Interviewer: A tyrosine on one of the target's helices meets an isoleucine, a leucine and an aspartate of our 91-residue minibinder. The target is a Bacteroidota protein containing a signal transduction histidine kinase internal region.

Target: MAGELKFAETYVRLQQTRFERGLLVNFLVPEEYYHRKIAPVTLQNMIENAIKHNIIDEESPLEIDIYSEDDYIVVRNNLQKKNFVETSNRQGLNNLQSLYHYLSDRAVEIEENKNYFMVKIPLL

Starting binder: MTRKERRRRALERLEEAAQSGDPAQAFAFLRDFINFLIDVLDDDDDDDDDDDYFTDEELEELLEVAKNLVSPDQFEILARLVAAYRRRRRQ

This is the structural model for those sequences.
């Protein structure tokens, strides 16, 4: 977990050079979860999905929260949808769902409502 | 994109990731490598074209580069996927 969080922070820093204050990412994973495991590039794929499918603007920033809940890592963002995004959103996550099918008895969970889009990854 | 094209793209990413300390190239390499493994593991069809699959030598090169890019725990997870891939190809 610690190494994956470092890789995700580096990726976020690169994206923030492009989007500046329009992209806000909060890393809220407690240290007690740092020994838990996720597959390589898991967080980057979820962050990339959020960036690709939402409007990013300094007056209306995209905010991404990364936290732990039960035995999951959660990536949640506010919804600022682009008009054509719903089908692409699921395609962007299909490979992630397939990967975790081979790694865990628990599935990736995806939730969307009027306020947020959320992906829950089972800890390995 | 065909499996031959995905294999070629993953091998191109290998050379880029090996030459650079750029995190973006490391991400692209790992993503394409893992996605290719999953594509083969999800497919019930056995394809008799050898160009649709990594050779053992290519797979060893891919693993060696990945080992330098990920933590030991992440490499263990990746090695489990590669072991499953090898079993699928040999059976």
């Amino acid at each position: 977990m610690a190494g994956e969080l470092k890789f995700a922070e580096t990726y976020v820093r690169l994206q923030q050079t492009r989007f500046e204050r329009g992209l806000l990412v909060n890393f809220l994973v407690p240290e007690e979860y740092y020994h838990r495991k996720i597959a390589p590039v898991t967080l980057q794929n979820m962050i990339e999905n959020a960036i690709k499918h939402n409007i990013i603007d300094e007056e209306s920033p995209l905010e991404i929260d990364i936290y732990s809940e039960d035995d999951y890592i959660v990536v949640r963002n506010n919804l600022q949808k682009k008009n054509f995004v719903e089908t692409s959103n699921r395609q962007g996550l299909n490979n992630l769902q397939s990967l975790y099918h081979y790694l865990s008895d628990r599935a990736v969970e995806i939730e969307e409502n009027k306020n947020y889009f959320m992906v829950k990854i089972p800890l390995l | 994109m065909t499996r031959k094209e995905r294999r070629r793209r993953a091998l191109e990413r290998l050379e880029e990731a090996a030459q650079s300390g750029d995190p973006a190239q490391a991400f692209a390499f790992l993503r394409d490598f893992i996605n290719f493994l999953i594509d083969v593991l999800d497919d019930d069809d056995d394809d008799d074209d050898d160009d649709d699959y990594f050779t053992d030598e290519e797979l060893e090169e891919l693993l060696e580069v990945a080992k330098n890019l990920v933590s030991p725990d992440q490499f263990e997870i990746l090695a489990r996927l590669v072991a499953a891939y090898r079993r699928r190809r040999r059976q």

How do they fit together?

Designer: That tyrosine is target Tyr102. Binder helix 2 runs past it, Leu99 and Val41, while helix 4 covers target Ala39, Leu103 and Leu124. All structures and outcomes here are computed, so experiments might disagree.

Interviewer: We compare each variant with the template, the best binder so far. Start with F27Y+R80W. In helix 2, Phe27 rests on target Val41, Gln44 and Glu48; in helix 4, Arg80 grazes target Tyr102 and Leu103. Does this weaken or strengthen binding?

Designer: Neither; predicted binding is steady. Tyr27 adds target Phe7 and Tyr11 and hydrogen-bonds to Glu48, while Trp80 lies against Tyr102 and Leu103. The extra contacts bring no evident advantage, so the template stays.

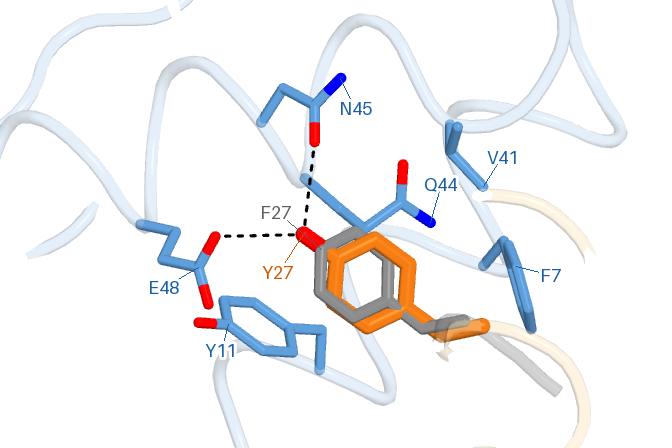
F27Y beside target Phe7, Tyr11 and Glu48, with the old side chain gray, the new one orange and target residues blue. The close-ups each come from a single predicted structure, whose polar contacts are dashed; the text follows the consensus of the predictions, so the two can differ.

Interviewer: Ile77, in helix 4, sits against target Ala39, Leu103 and Leu124. Does I77V enhance binding?

Designer: No, modelled binding is essentially unaltered. Valine keeps those partners and adds target Pro40, though binder Asp73 loses its salt bridge to Lys37. Either branched hydrophobic residue seems to fit.

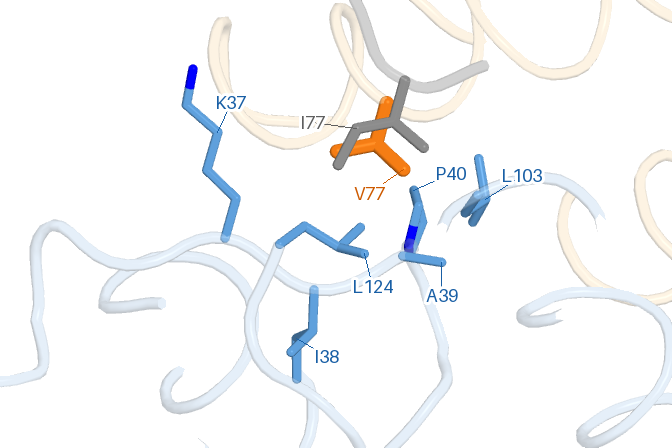
I77V with target Ala39, Pro40, Leu103 and Leu124.

Interviewer: F27S+N35H+I38W+R80W changes Phe27 and Arg80 again, plus Asn35, which touches target Asn95, and binder Ile38, which touches Ser98, Leu99 and Tyr102. Is it correct that this outperforms the template?

Designer: Incorrect; it is predicted to underperform badly, with no reliable docked structure. Losing the ring at 27 or crowding position 38 could be responsible, but the mutations can't be separated.

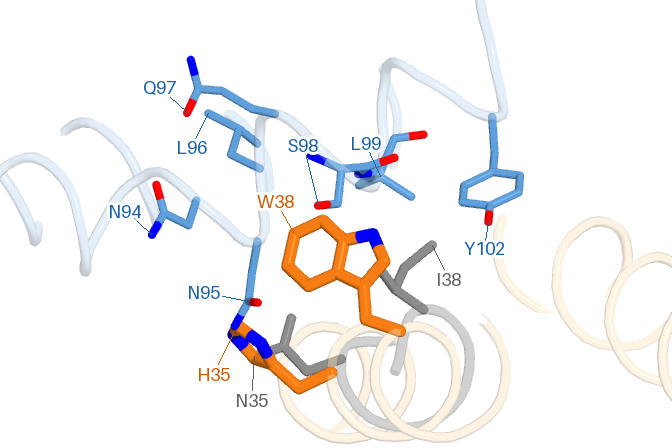
I38W and N35H laid onto the earlier design's pose, near target Asn95, Ser98, Leu99 and Tyr102.

Interviewer: I38T+L41I alters that isoleucine and binder Leu41, which leans on target Tyr102 and hydrogen-bonds to it through the backbone. Is the target held more firmly?

Designer: No, about as firmly, the prediction says. Thr38 keeps target Ser98 and Leu99, and Ile41 still touches Tyr102 without the hydrogen bond. Binder Leu81, Ala84 and Arg87 now reach that tyrosine, perhaps compensating.

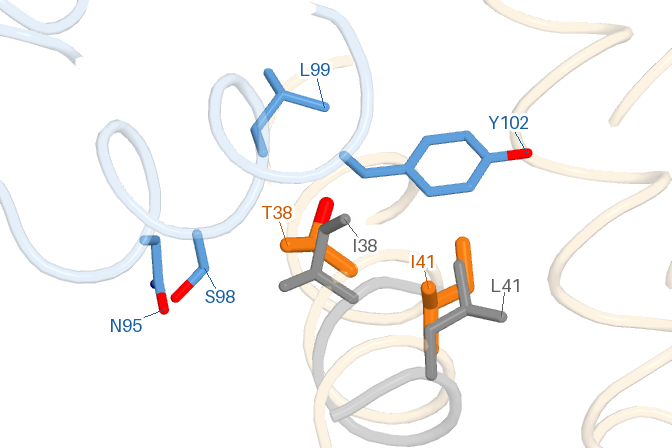
I38T and L41I with target Ser98, Leu99 and Tyr102.

Interviewer: In helix 2, Arg31 forms a salt bridge with target Glu48, and binder Ile38 spans Ser98, Leu99 and Tyr102. True or false: R31N+I38V costs some binding.

Designer: False; it gains predicted binding and becomes the template. Asn31 hydrogen-bonds to target Asn45, and Val38 keeps Ser98 and Leu99. Shorter side chains may let the helix settle better, though neither mutation can take the credit alone.

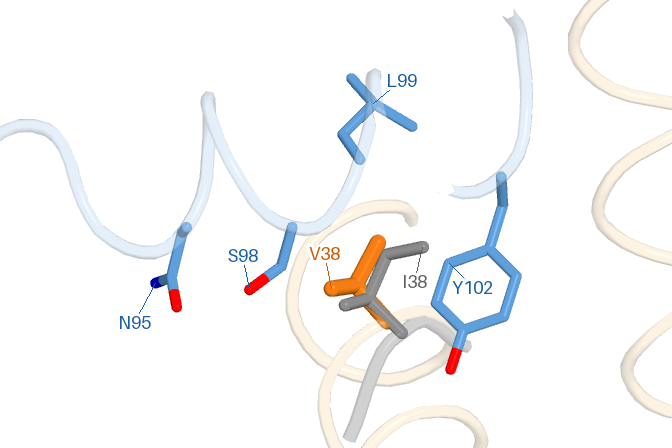
I38V with target Ser98, Leu99 and Tyr102.

Interviewer: Val70, in a binder loop, touches target Pro40. Does V70W improve recognition?

Designer: No, predicted recognition worsens sharply, and no dependable pose emerges. The large indole probably lacks room where valine tucks against the proline.

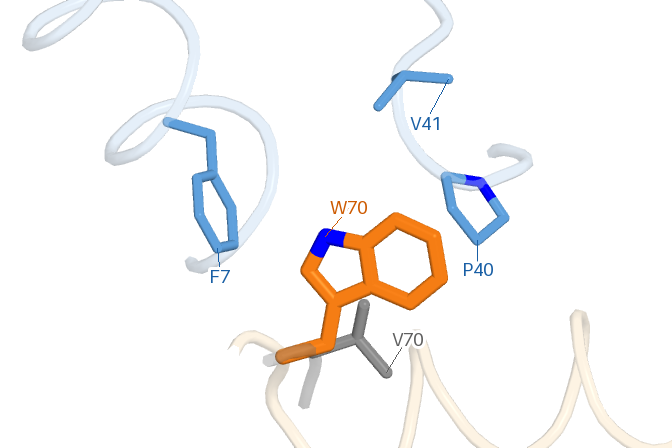
V70W with target Phe7, Pro40 and Val41.

Interviewer: Take N31P+I34V+L41I+L81F. Asn31 bonds to target Asn45, Ile34 touches Pro40 and Leu99, Leu41 holds Tyr102, and Leu81, in helix 4, meets Leu99. Weaker or stronger?

Designer: Much weaker in the prediction, with no credible placement. Proline is a suspect, since it interrupts a helix's backbone hydrogen bonding, but any of the others may contribute.

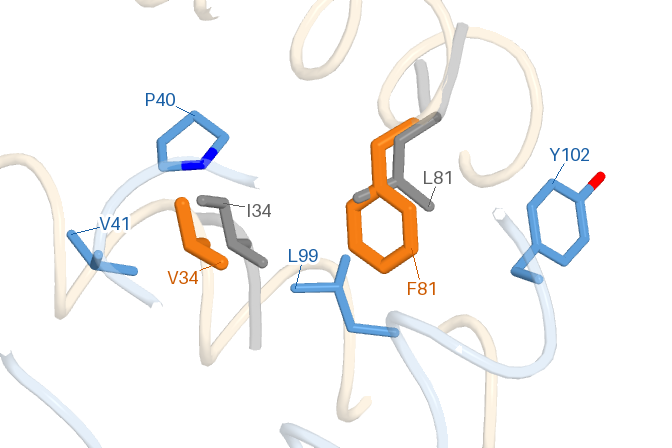
I34V and L81F with target Pro40, Val41, Leu99 and Tyr102.

Interviewer: Does L41N, changing only that leucine against target Tyr102, enhance binding?

Designer: No, it greatly reduces computed binding. Asn41 finds no lasting partner and binder Asp42 loses its bond to target Ser98, although Val38 gains Tyr102 and Leu81 gains Leu103. Since isoleucine was tolerated alongside I38T, hydrophobic contact with the ring is probably what matters.

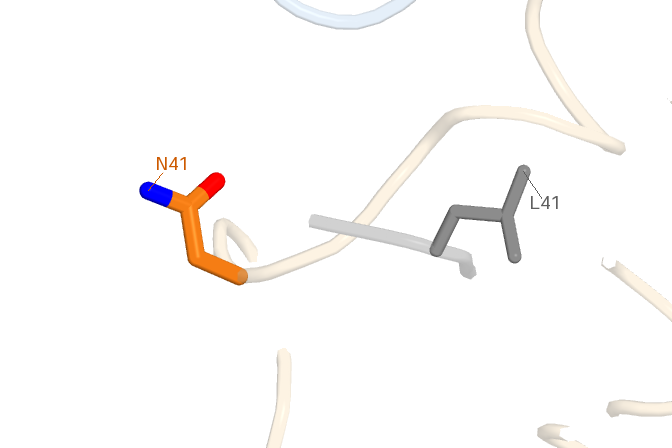
L41N with the old binder laid onto the new pose, and no target residue close enough to be drawn.

Interviewer: Next is P23M+D42L+I77L+R80I. Pro23 touches target Thr10, Asp42 hydrogen-bonds to Ser98 and Tyr102, Ile77 covers Ala39, Leu103 and Leu124, and Arg80 now bonds to the Leu103 backbone. Would it be correct to rank this above the template?

Designer: Incorrect; it is modelled far below, without a trustworthy complex. Leucine cannot reproduce the side-chain hydrogen bonds of Asp42, which is one possible cause among several.

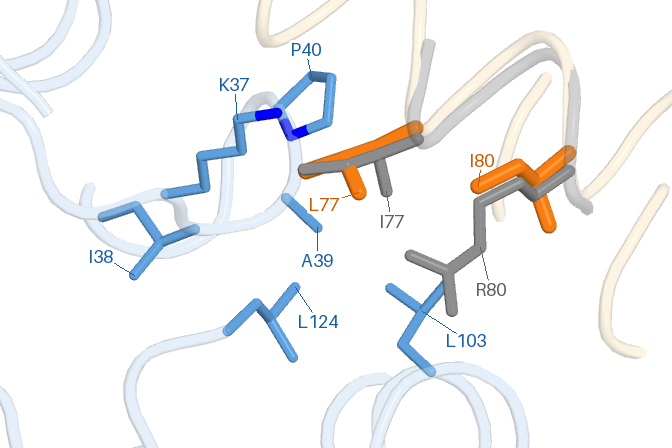
I77L and R80I with target Ala39, Leu103 and Leu124.

Interviewer: Ile34, in helix 2, lies between target Pro40 and Leu99. I'm curious whether I34Q gives a firmer hold.

Designer: No, the expected hold is about the same. Gln34 keeps target Leu99 and hydrogen-bonds to the Pro40 backbone, while binder Leu81 picks up Leu103. In this template, the polar bond may offset lost hydrophobic packing.

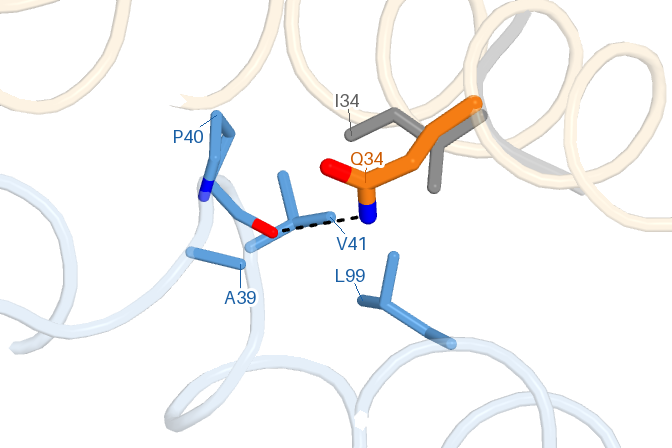
I34Q with target Pro40 and Leu99.

Interviewer: Binder Leu81 rests on target Leu99. True or false: L81F alone costs binding.

Designer: True, predicted binding is lost. Phe81 keeps target Leu99 and adds Tyr102, so the contacts don't explain the decline. The rigid ring may simply fit less comfortably.

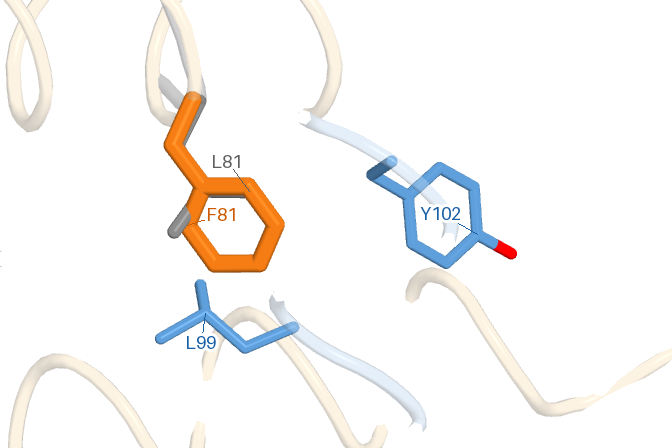
L81F with target Leu99 and Tyr102.

Interviewer: Gln74, in helix 4, hydrogen-bonds to target Glu4 and touches Pro40. Does Q74L improve recognition?

Designer: No, modelled recognition is far worse, and the binder has no convincing position. Leucine cannot donate a side-chain hydrogen bond, so it likely leaves target Glu4 without its partner.

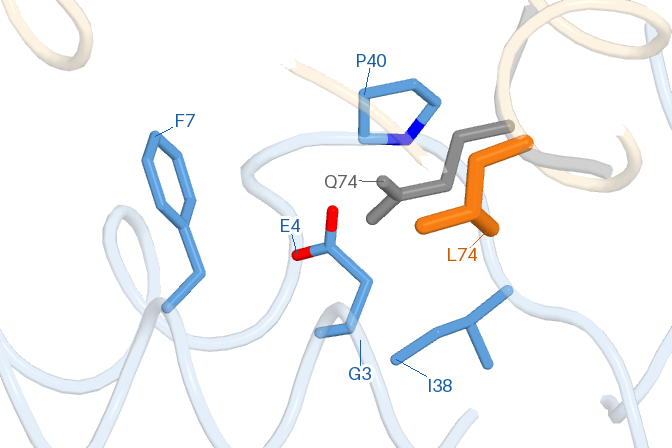
Q74L with target Glu4, Phe7 and Pro40.

Interviewer: R80S replaces the arginine bonded to the backbone of target Leu103. Does it weaken or strengthen binding?

Designer: Neither; the prediction holds steady. Ser80 makes no persistent contact with the target, suggesting that this bond is dispensable. The template is unchanged.

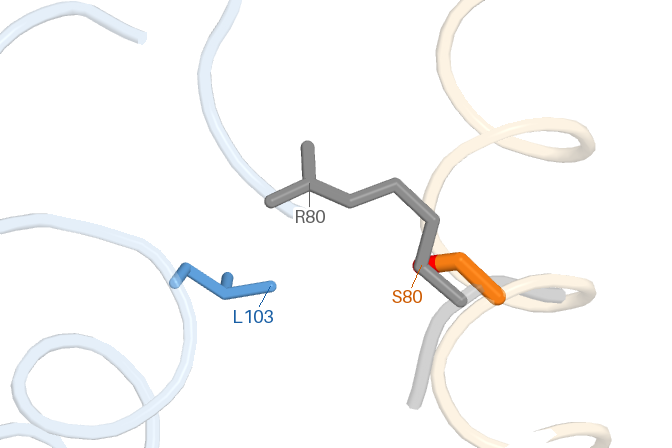
R80S with target Leu103.

Interviewer: Consider V38F+L69N+E76D+R80E. Val38 meets target Ser98 and Leu99, Leu69 in helix 3 brushes Phe7, Glu76 forms a salt bridge with Lys37, and Arg80 bonds to Leu103. Is binding enhanced?

Designer: No, predicted binding falls steeply, and the docking is unreliable. Both variants with an aromatic residue at binder position 38 fare badly, hinting at crowding, though each carries other mutations.

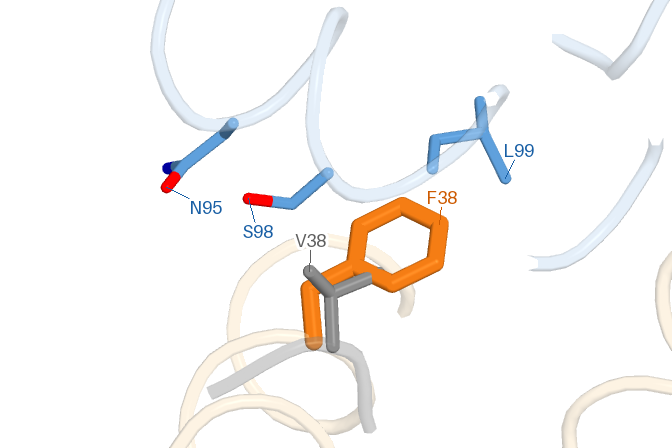
V38F with target Asn95, Ser98 and Leu99.

Interviewer: Ala84, in helix 4, has no stable contact with the target. Is it correct that A84K outperforms the template?

Designer: Correct; it does in the prediction, and we carry it forward. Lys84 lies against target Tyr102. Its long hydrocarbon stem can probably reach a ring that alanine mostly misses, while its charged tip stays in water.

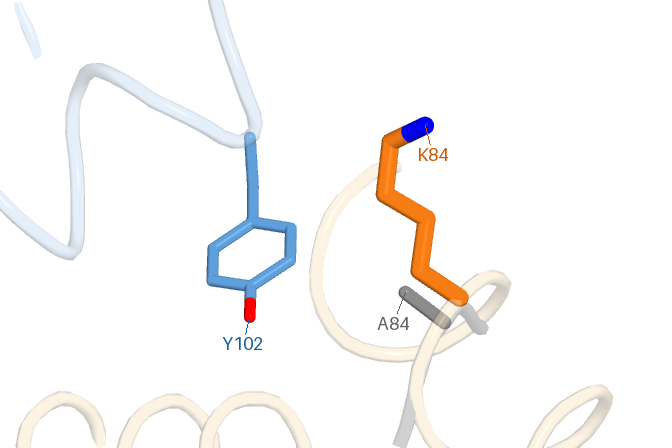
A84K with target Tyr102.

Interviewer: Now D43A+Q74S+I77V+V82A. Asp43, in a loop, and Val82, in helix 4, have no regular target partners. Gln74 meets target Glu4 and Pro40, and Ile77 meets target Ile38, Ala39, Leu103 and Leu124. Is the target bound more firmly?

Designer: Yes, more firmly as modelled, making this the template. Ser74 and Val77 keep those partners, including the hydrogen bond to Glu4, and neither alanine engages the target. Binder Leu78 gains Pro40, while Asp73 loses its Lys37 salt bridge. Smaller residues may seat helix 4 better, but I77V alone made no difference earlier, and no single cause is isolated.

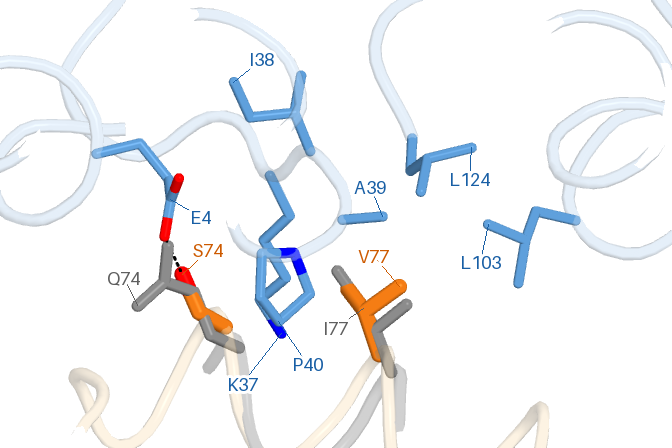
I77V and Q74S with target Glu4, Ile38, Ala39, Pro40, Leu103 and Leu124.

Interviewer: Binder Ile34 still touches target Pro40 and Leu99. True or false: I34Q costs binding in this template.

Designer: True, computed binding drops. Gln34 again bonds to the target Pro40 backbone, but now misses Leu99. Binder Phe27 trades Phe7 and Tyr11 for Asn45 and Glu48, Pro23 leaves Thr10, and Val38 gains Tyr102. Helix 2 seems to shift, so a mutation tolerated in one background can hurt in another.

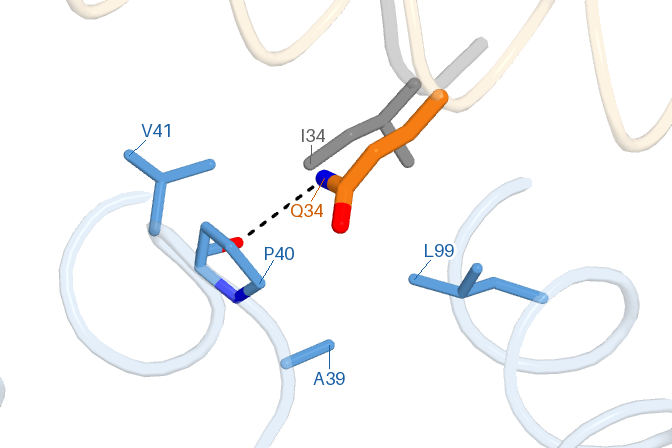
I34Q with target Ala39, Pro40, Val41 and Leu99.

Interviewer: Binder Asp42 hydrogen-bonds to target Ser98 and Tyr102, and Glu76 pairs with Lys37. Does D42F+E76Q improve recognition?

Designer: No, expected recognition worsens greatly. Phe42 touches both partners without hydrogen bonds, and Gln76 disengages. Binder Val70 and Leu78 lose target Pro40, while Val77 trades Ile38 for it. Removing both acidic anchors plausibly loosens the fit, though their shares are unknown.

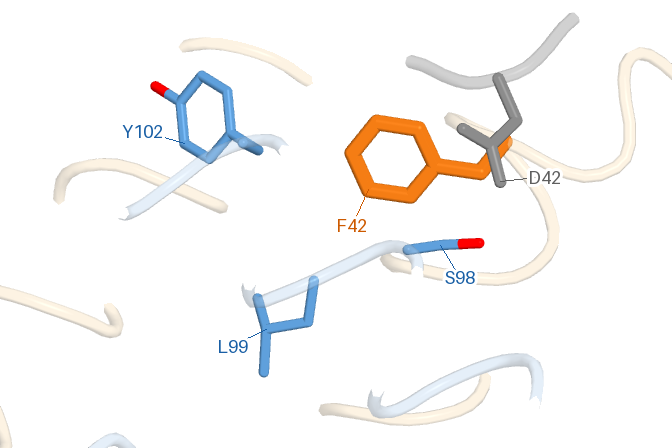
D42F with target Ser98, Leu99 and Tyr102.

Interviewer: In P23R+I34L+N35Y+S74L, the old residues touch target Thr10, Pro40 with Leu99, Asn95, and Glu4 with Pro40, respectively. Does binding weaken or strengthen?

Designer: It weakens drastically in the prediction, leaving no believable pose. Leucine at 74 was damaging by itself earlier, so losing the bond to target Glu4 may be enough to explain this.

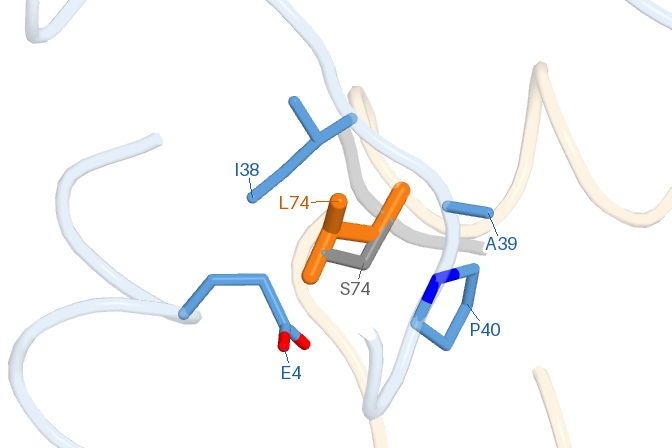
S74L with target Glu4, Ile38, Ala39 and Pro40.

Interviewer: Which design is best overall?

Designer: The one carrying R31N+I38V+D43A+Q74S+I77V+V82A+A84K. It is predicted to bind far better than the start, with a confidently modelled interface.

Its sequence: MTRKERRRRALERLEEAAQSGDPAQAFAFLNDFINFLVDVLDADDDDDDDDDYFTDEELEELLEVAKNLVSPDSFEVLARLAAKYRRRRRQ

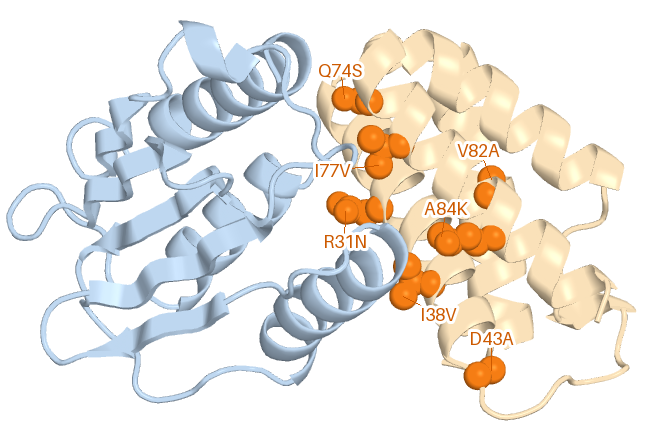
The whole final complex, with the target pale blue, the binder pale orange and side chains that differ from the start as orange spheres.

Interviewer: So what does this target want from a binder?

Designer: The predictions favor surrounding target Tyr102 with a hydrophobic residue at binder position 41, a hydrogen-bonding aspartate at 42 and a lysine at 84. Around target Pro40, Leu99 and Leu103, they favor modest aliphatic residues: Ile34, Val38, Val70, Val77, Leu78 and Leu81. An aromatic at binder position 27 covers target Phe7, Tyr11 and Val41.

The favored polar contacts are binder Asn31 with target Asn45, a donor such as serine or glutamine at 74 with Glu4, and Glu76 with Lys37. Position 80 is permissive.

The predictions argue against bulky rings at 70 and 81, asparagine at 41, leucine at 74 and, in the best design, glutamine at 34. On less direct evidence, they also discourage aromatics at 38, proline at 31 and hydrophobic replacements for Asp42.